# Designing a minibinder against a Butyrivibrio DUF4274 protein

The target is a DUF4274 domain-containing protein from Butyrivibrio, possibly just one domain of it.

Target sequence: MSINAEEIKEVRRAVYELDKDTVIKYVSELDNPEMLHVYASNYNWGDGFDIPKAIIDNPKCGLSTALMIFYGADGYTYLSGREENANMSKWNEFVTGLYYDIVNGKFLSNGIAFTVPLTKVQKYKLDKVVSPKETVFITDIDGEEMDICI

Starting minibinder, 78 residues: MDEKEKEKKEREKEKLKKMIKEEIEVLRKELEEYRESGDTEKEKKTKKKLQGVQRIEALLQESDDVENLMKRFEKVLQ

Structure prediction before any mutation:
């Protein structure tokens, strides 16, 4: 595993101890993509979309991290065309922006793994309806597993 | 919408907020217990459930569709 114990300790402090404005600065300036991914993997979604936005705006944020954030934000509801979140303006703004960033190639693969967090039935149903540009959302990415509980 | 119906909807939203916060505390305690015991599979499962509940907490900040969010909250806990 390329992330070491001191790096995990630093990320853990950011997840559990730092205030929102401090975390936004931290993740915006973080130049280690593995630490950025581990932070995102343990994000408290009750804190909204400002920190996830800072993560995906970081030039070191890779495709696996962006996809994990997309699904963590309930991007499946967006991608599947379900209207359960139709009146949730902050959610729609964040997920729509991230959707287009992903399909437009903003994020590159960087050796971090991503396993699509859908059942086989969900993946099959999406496979029948996604356009070619959307196959990225239903395709596993090989790499180092970094979905680490901290 | 009349005042009685508006008051009922606000009461139900506050009830759901309380249920969500209580469940977050339960899940955090379970997560710590599984981490301490080294049960990696239950730790991962509990983390995913916690994040699912937290996601509903975020959506409730911008939605008055309490009935929809209550059903989704119950589904996450299944």
């Amino acid at each position: 595993m390329s992330i070491n114990a001191e790096e995990i300790k630093e990320v853990r402090r950011a997840v559990y101890e730092l205030d929102k404005d401090t975390v936004i600065k931290y993740v915006s300036e973080l130049d280690n993509p593995e630490m950025l991914h581990v932070y995102a993997s343990n994000y408290n979604w009750g804190d909204g979309f400002d920190i996830p936005k800072a993560i995906i705006d970081n030039p070191k944020c890779g495709l696996s991290t962006a996809l994990m954030i997309f699904y963590g934000a309930d991007g499946y509801t967006y991608l599947s065309g379900r209207e359960e979140n139709a009146n949730m303006s902050k959610w729609n703004e964040f997920v729509t922006g991230l959707y287009y960033d992903i399909v437009n190639g903003k994020f590159l693969s960087n050796g971090i793994a991503f396993t699509v967090p859908l059942t086989k039935v969900q993946k099959y149903k999406l496979d029948k309806v996604v356009s070619p540009k959307e196959t990225v959302f239903i395709t596993d990415i090989d790499g180092e597993e970094m979905d680490i509980c901290i | 919408m009349d005042e009685k119906e508006k008051e009922k909807k606000e009461r139900e939203k506050e009830k759901l907020k309380k249920m969500i916060k209580e469940e977050i505390e339960v899940l955090r305690k379970e997560l710590e217990e599984y981490r301490e015991s080294g049960d990696t599979e239950k730790e991962k499962k509990t983390k995913k459930k916690l994040q699912g509940v937290q996601r509903i907490e975020a959506l409730l900040q911008e939605s008055d569709d309490v009935e929809n969010l209550m059903k989704r909250f119950e589904k996450v806990l299944q």

The site includes target residues S41 to G46, G72 to D74, N85 to W91, and the tail around D147 and C149. The binder meets it mainly with helix 2. All structures and binding outcomes here come from computation, not measurement. Each design is compared with the baseline, the best design so far.

## Design 1: K48N and L59T

K48N with L59T ranks far worse than the start. In helix 2, N48 loses lysine's salt bridge to target D147. Leucine 59 lies against target N85, M88 and W91, whereas the smaller, more polar threonine reaches only M88. The binder also shifts, and either loss could be responsible.

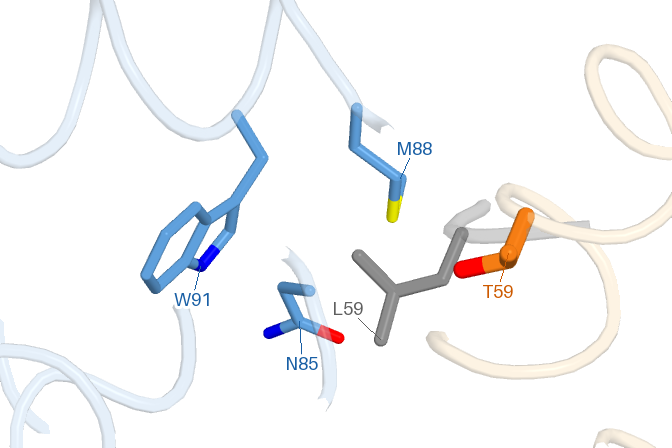
L59T beside target N85, M88 and W91, with the old side chain gray, the new one orange and target residues blue. These views use one predicted model apiece and draw its polar contacts as dashes; the description keeps to bonds found in a majority of the models.

## Design 2: E62K and R72N

E62K and R72N are predicted to diminish binding sharply. Binder E62 hydrogen-bonds to the backbone of target S89, K90 and W91, while lysine only grazes K90. On helix 3, the shorter, neutral N72 gives up a salt bridge to target D74 and a hydrogen bond to N85.

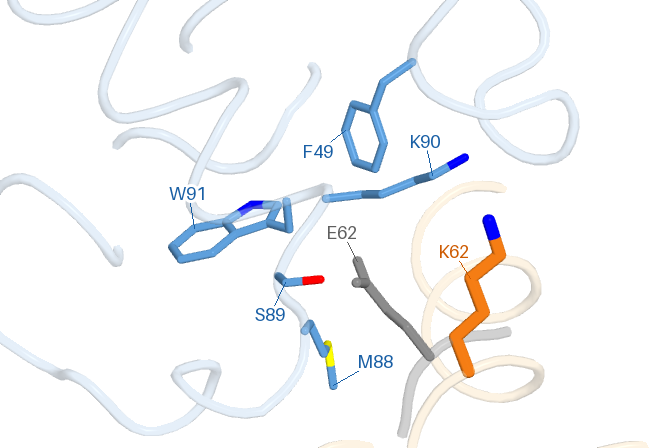
E62K near target S89, K90 and W91.

## Design 3: K47P and R55Y

K47P plus R55Y ranks worse. Binder Y55 gains hydrogen bonds to target D74, N85 and W91, but P47 loses lysine's bonds to target S41 and D147. Proline also tends to disrupt helices, which may outweigh anything tyrosine adds.

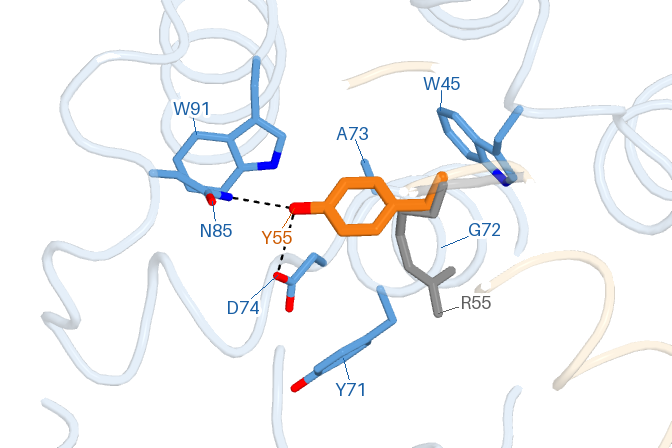
R55Y among target A73, D74, N85 and W91.

## Design 4: E43F and L77V

E43F and L77V are expected to enhance affinity, and both enter the baseline. Binder position 43 touches target C149 before and after, but a nonpolar ring plausibly suits cysteine better than a carboxylate does. Binder R35 and T40 gain contacts with the target's tail, although K48 loses its salt bridge. Position 77, on helix 3, has no lasting contact either way.

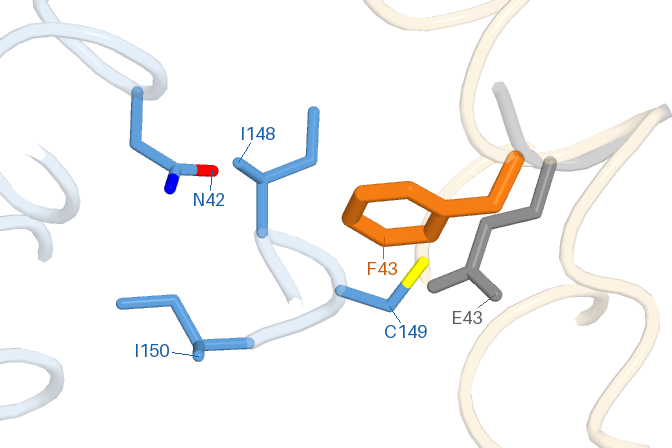
E43F beside target I148, C149 and I150.

## Design 5: A58Y and L69I

A58Y with L69I ranks better and becomes the baseline. On helix 2, alanine only brushes target W45 and G46, while tyrosine rests on G46, G48, F49 and M88. Glycines leave backbone exposed for a ring to cover, so Y58 is the likelier contributor, though it is not tested alone. I69 loses leucine's faint contact with target M88.

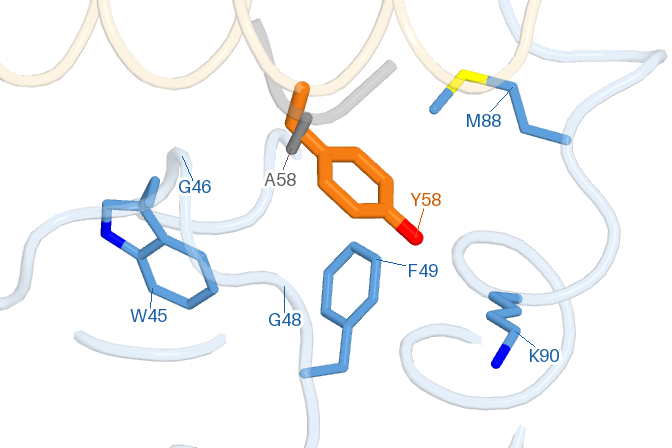
A58Y with target G46, G48, F49 and M88.

## Design 6: F43I and Y58W

Combining F43I and Y58W is expected to reduce affinity greatly. Binder I43 loses target C149, as does binder T40. W58 keeps tyrosine's partners and adds target K90, so the contacts point toward a weakened hold on the tail, although tryptophan's bulk may also fit poorly.

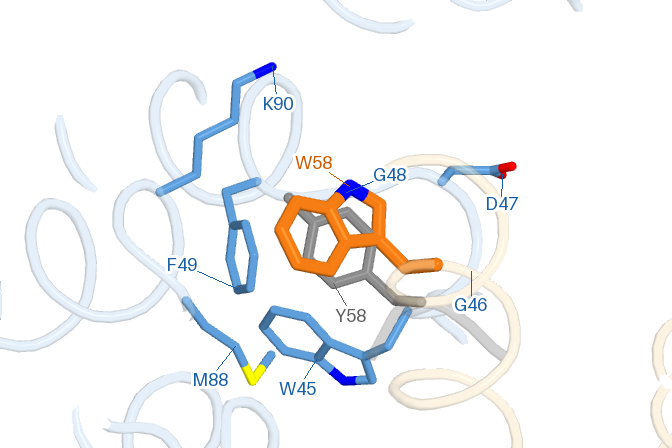
Y58W near target G46, F49, M88 and K90.

## Design 7: L31M and R55E

With L31M and R55E, the design ranks far worse. Position 31, on helix 1, skims target Y16 either way. E55 loses arginine's contact with target A73 and its hydrogen bond to the G72 backbone. A negative charge against target W45 and W91, with D74 nearby, is probably costly.

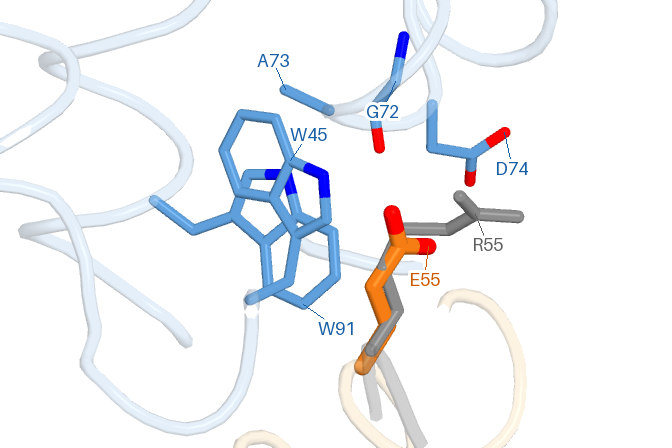
R55E among target W45, G72, D74 and W91.

## Design 8: F43L and E57Y

F43L and E57Y are predicted to diminish binding. L43 still meets target C149, but binder R35 and T40 lose their tail contacts, suggesting that phenylalanine supports this region better. Farther along helix 2, Y57 finds no stable partner, where glutamate lightly touches target G46.

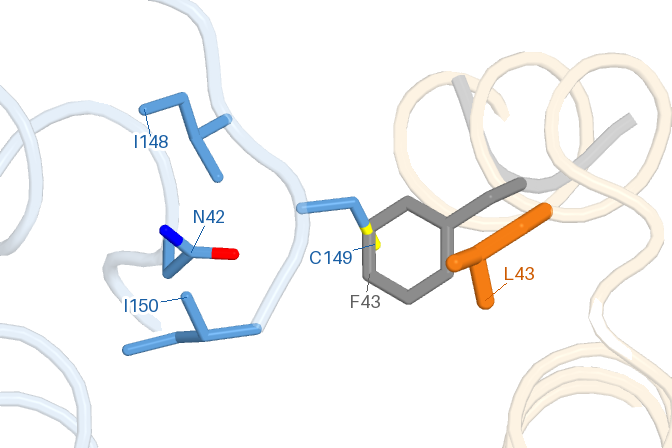
F43L beside target N42, C149 and I150.

## Design 9: K47R and E62K

K47R paired with E62K ranks worse. R47 keeps target N42 and adds bonds to S41 and D147. Binder E62 has no persistent contact in this baseline, and K62 only grazes target N87. These local changes do not explain the result, though elsewhere binder R35, R55 and Y58 lose some packing.

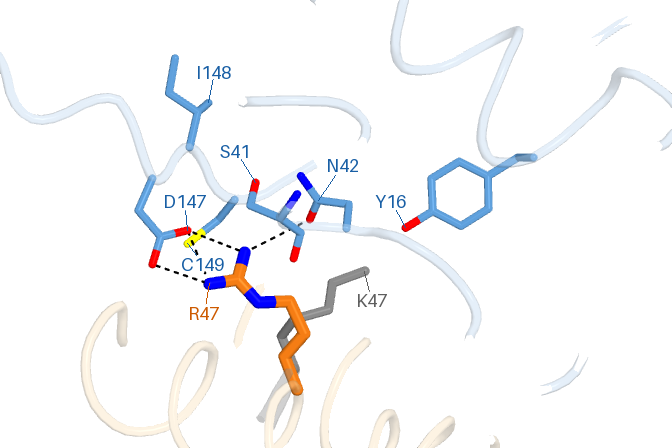
K47R with target S41, N42 and D147.

## Design 10: Q54W, L59V and Q61D

Q54W, L59V and Q61D together rank far worse, and the binder can no longer be placed reliably. In the baseline, binder Q54 hydrogen-bonds to target N44, lies against W45 and pairs backbone to backbone with G46. Tryptophan may be too large for so close an approach. The other mutations could also matter, since binder L59 contacts target M88 and binder Q61 brushes target G46.

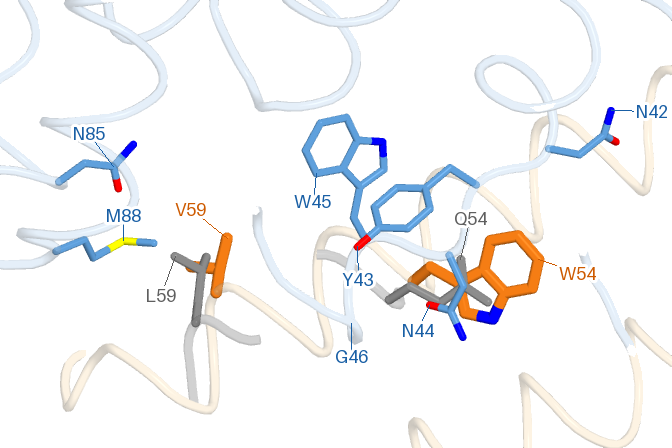
Q54W and L59V with target N44, W45, G46 and M88.

## Design 11: E57M and Q61N

E57M and Q61N are expected to reduce affinity. Both helix 2 positions lose only marginal contact with target G46, while binder K44 and K47 gain contacts. The interface offers no clear explanation.

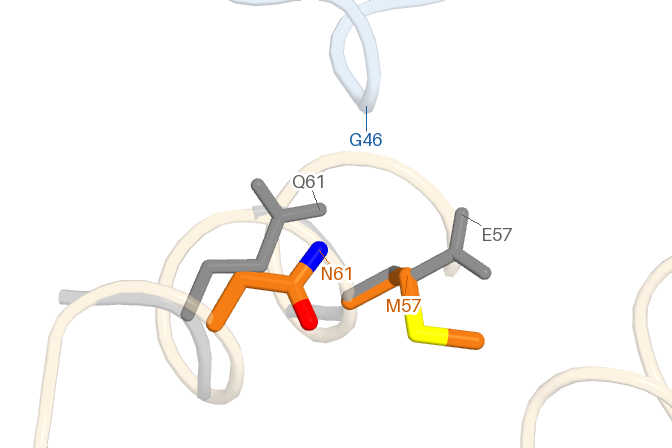
Q61N and E57M near target G46.

## Design 12: L31I and Y58E

L31I with Y58E is predicted to diminish binding substantially. I31 loses just a glancing contact with target Y16. E58 keeps target G48 but gives up G46, F49 and M88, so the likelier cause is replacing a broad ring with a charge on this largely nonpolar surface.

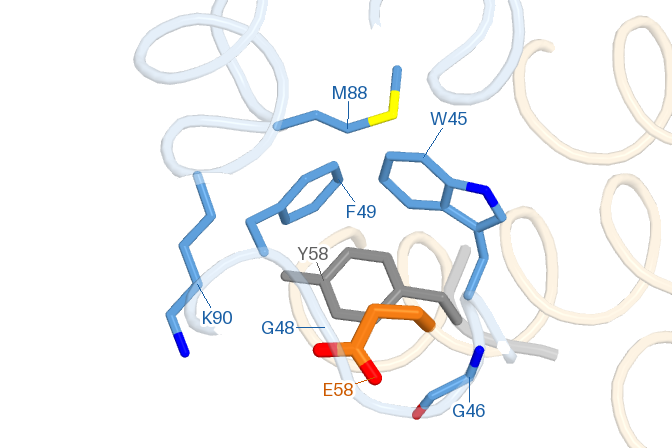
Y58E beside target G46, G48, F49 and M88.

## Design 13: Q51K, R55F and Y58T

The combination of Q51K, R55F and Y58T ranks worse. F55 reaches target W45, F49, A73, D74 and W91, and T58 hydrogen-bonds to the backbone of target W45, G46 and G48. However, K51 loses glutamine's bond to the target Y43 backbone, and T58 misses target M88. Those losses may outweigh the gains.

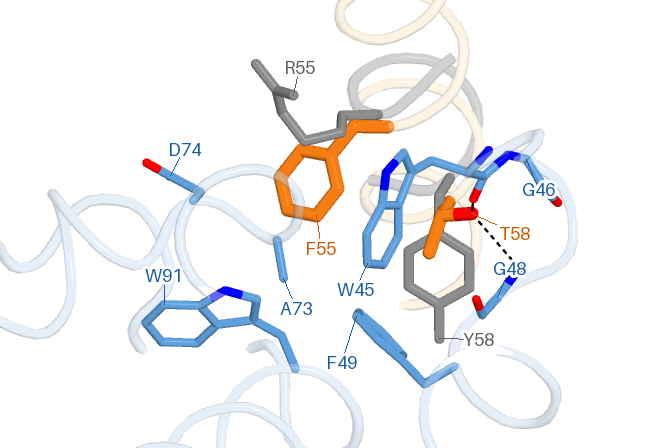
Y58T and R55F among target W45, G46, F49 and W91.

## Design 14: T40K, K47L and R55L

T40K, K47L and R55L are predicted to boost binding, and all three join the baseline. K40 adds a salt bridge to target D147 while keeping C149. L47 still lies against target N42, without lysine's hydrogen bond. L55 drops the bond to target G72 and nestles against W45, F49, A73 and D74, a mostly hydrophobic patch that plausibly suits leucine. The individual contributions cannot be separated.

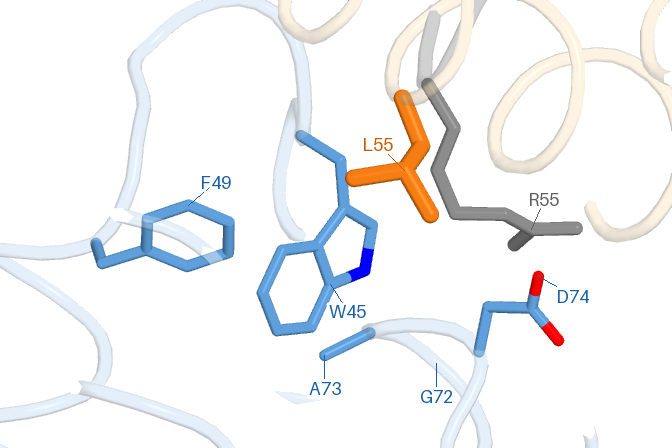
R55L with target W45, F49, A73 and D74.

## Design 15: E32D, R35E and Q51T

E32D, R35E and Q51T are expected to reduce affinity markedly. On helix 1, D32 loses a light touch on target R12. E35 removes a positive charge near R12, but also the contact with target I150. T51, probably too short, loses glutamine's hydrogen bonds to the target S41 and Y43 backbone. Binder K40 also loses its salt bridge.

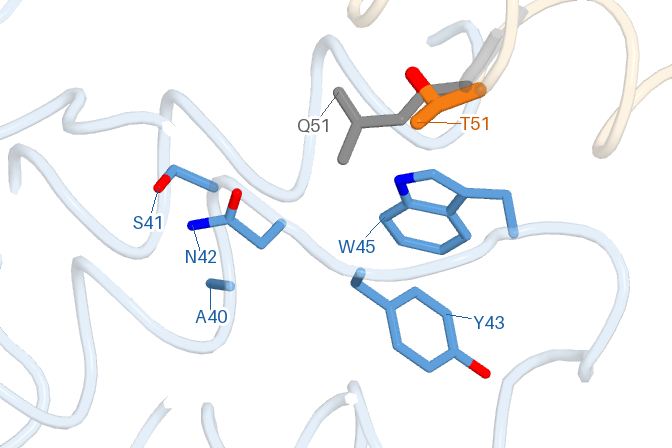
Q51T beside target S41, Y43 and W45.

## Design 16: D65Y and R72E

D65Y with R72E ranks worse. Binder loop position 65 has no lasting target contact in either form. Reversing the charge at position 72 removes the salt bridge to target D74, the most likely cause.

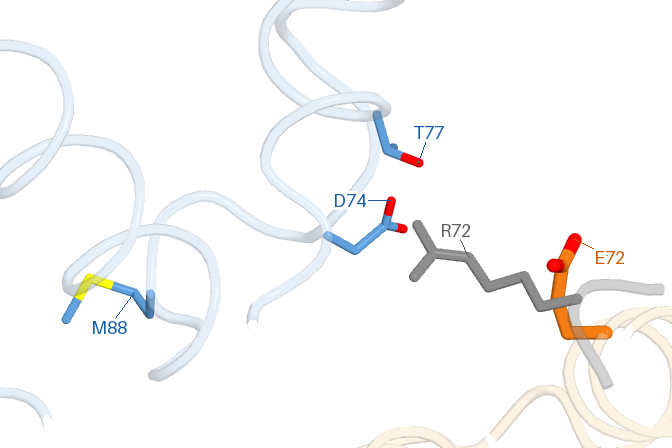
R72E near target D74, T77 and M88.

## The resulting binder

Design 14 is the best overall and ranks far better than the start, with a confidently predicted interface. It carries T40K, E43F, K47L, R55L, A58Y, L69I and L77V.

Final sequence: MDEKEKEKKEREKEKLKKMIKEEIEVLRKELEEYRESGDKEKFKKTLKKLQGVQLIEYLLQESDDVENIMKRFEKVVQ

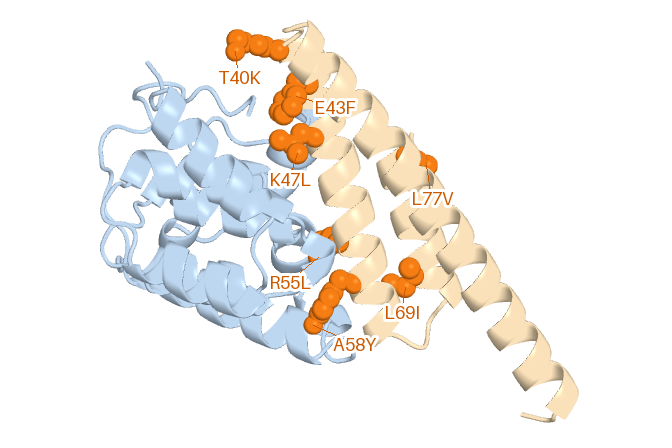
The final complex, with the target pale blue, the binder pale orange and side chains that differ from the start as orange spheres.

## What this target wants

The predictions favor a helix with polar anchors beside a hydrophobic patch. Glutamines at binder positions 51 and 54 bond to the target's S41 to G46 stretch. Leucine 55 covers target W45 and F49, tyrosine 58 covers G46, G48 and F49, and leucine 59 meets M88 and W91.

At the edges, they favor phenylalanine 43 against target C149, leucine 47 against N42 and arginine 35 against I150. Positive side chains at binder positions 40 and 72 pair with target D147 and D74, respectively.

They argue against acidic residues at binder positions 55, 58 and 72, shorter side chains at 51 and 59, tryptophan at 54 or 58, and proline within helix 2. Because every mutation comes with others, these preferences are inferences, and extra contacts alone do not guarantee better predicted binding.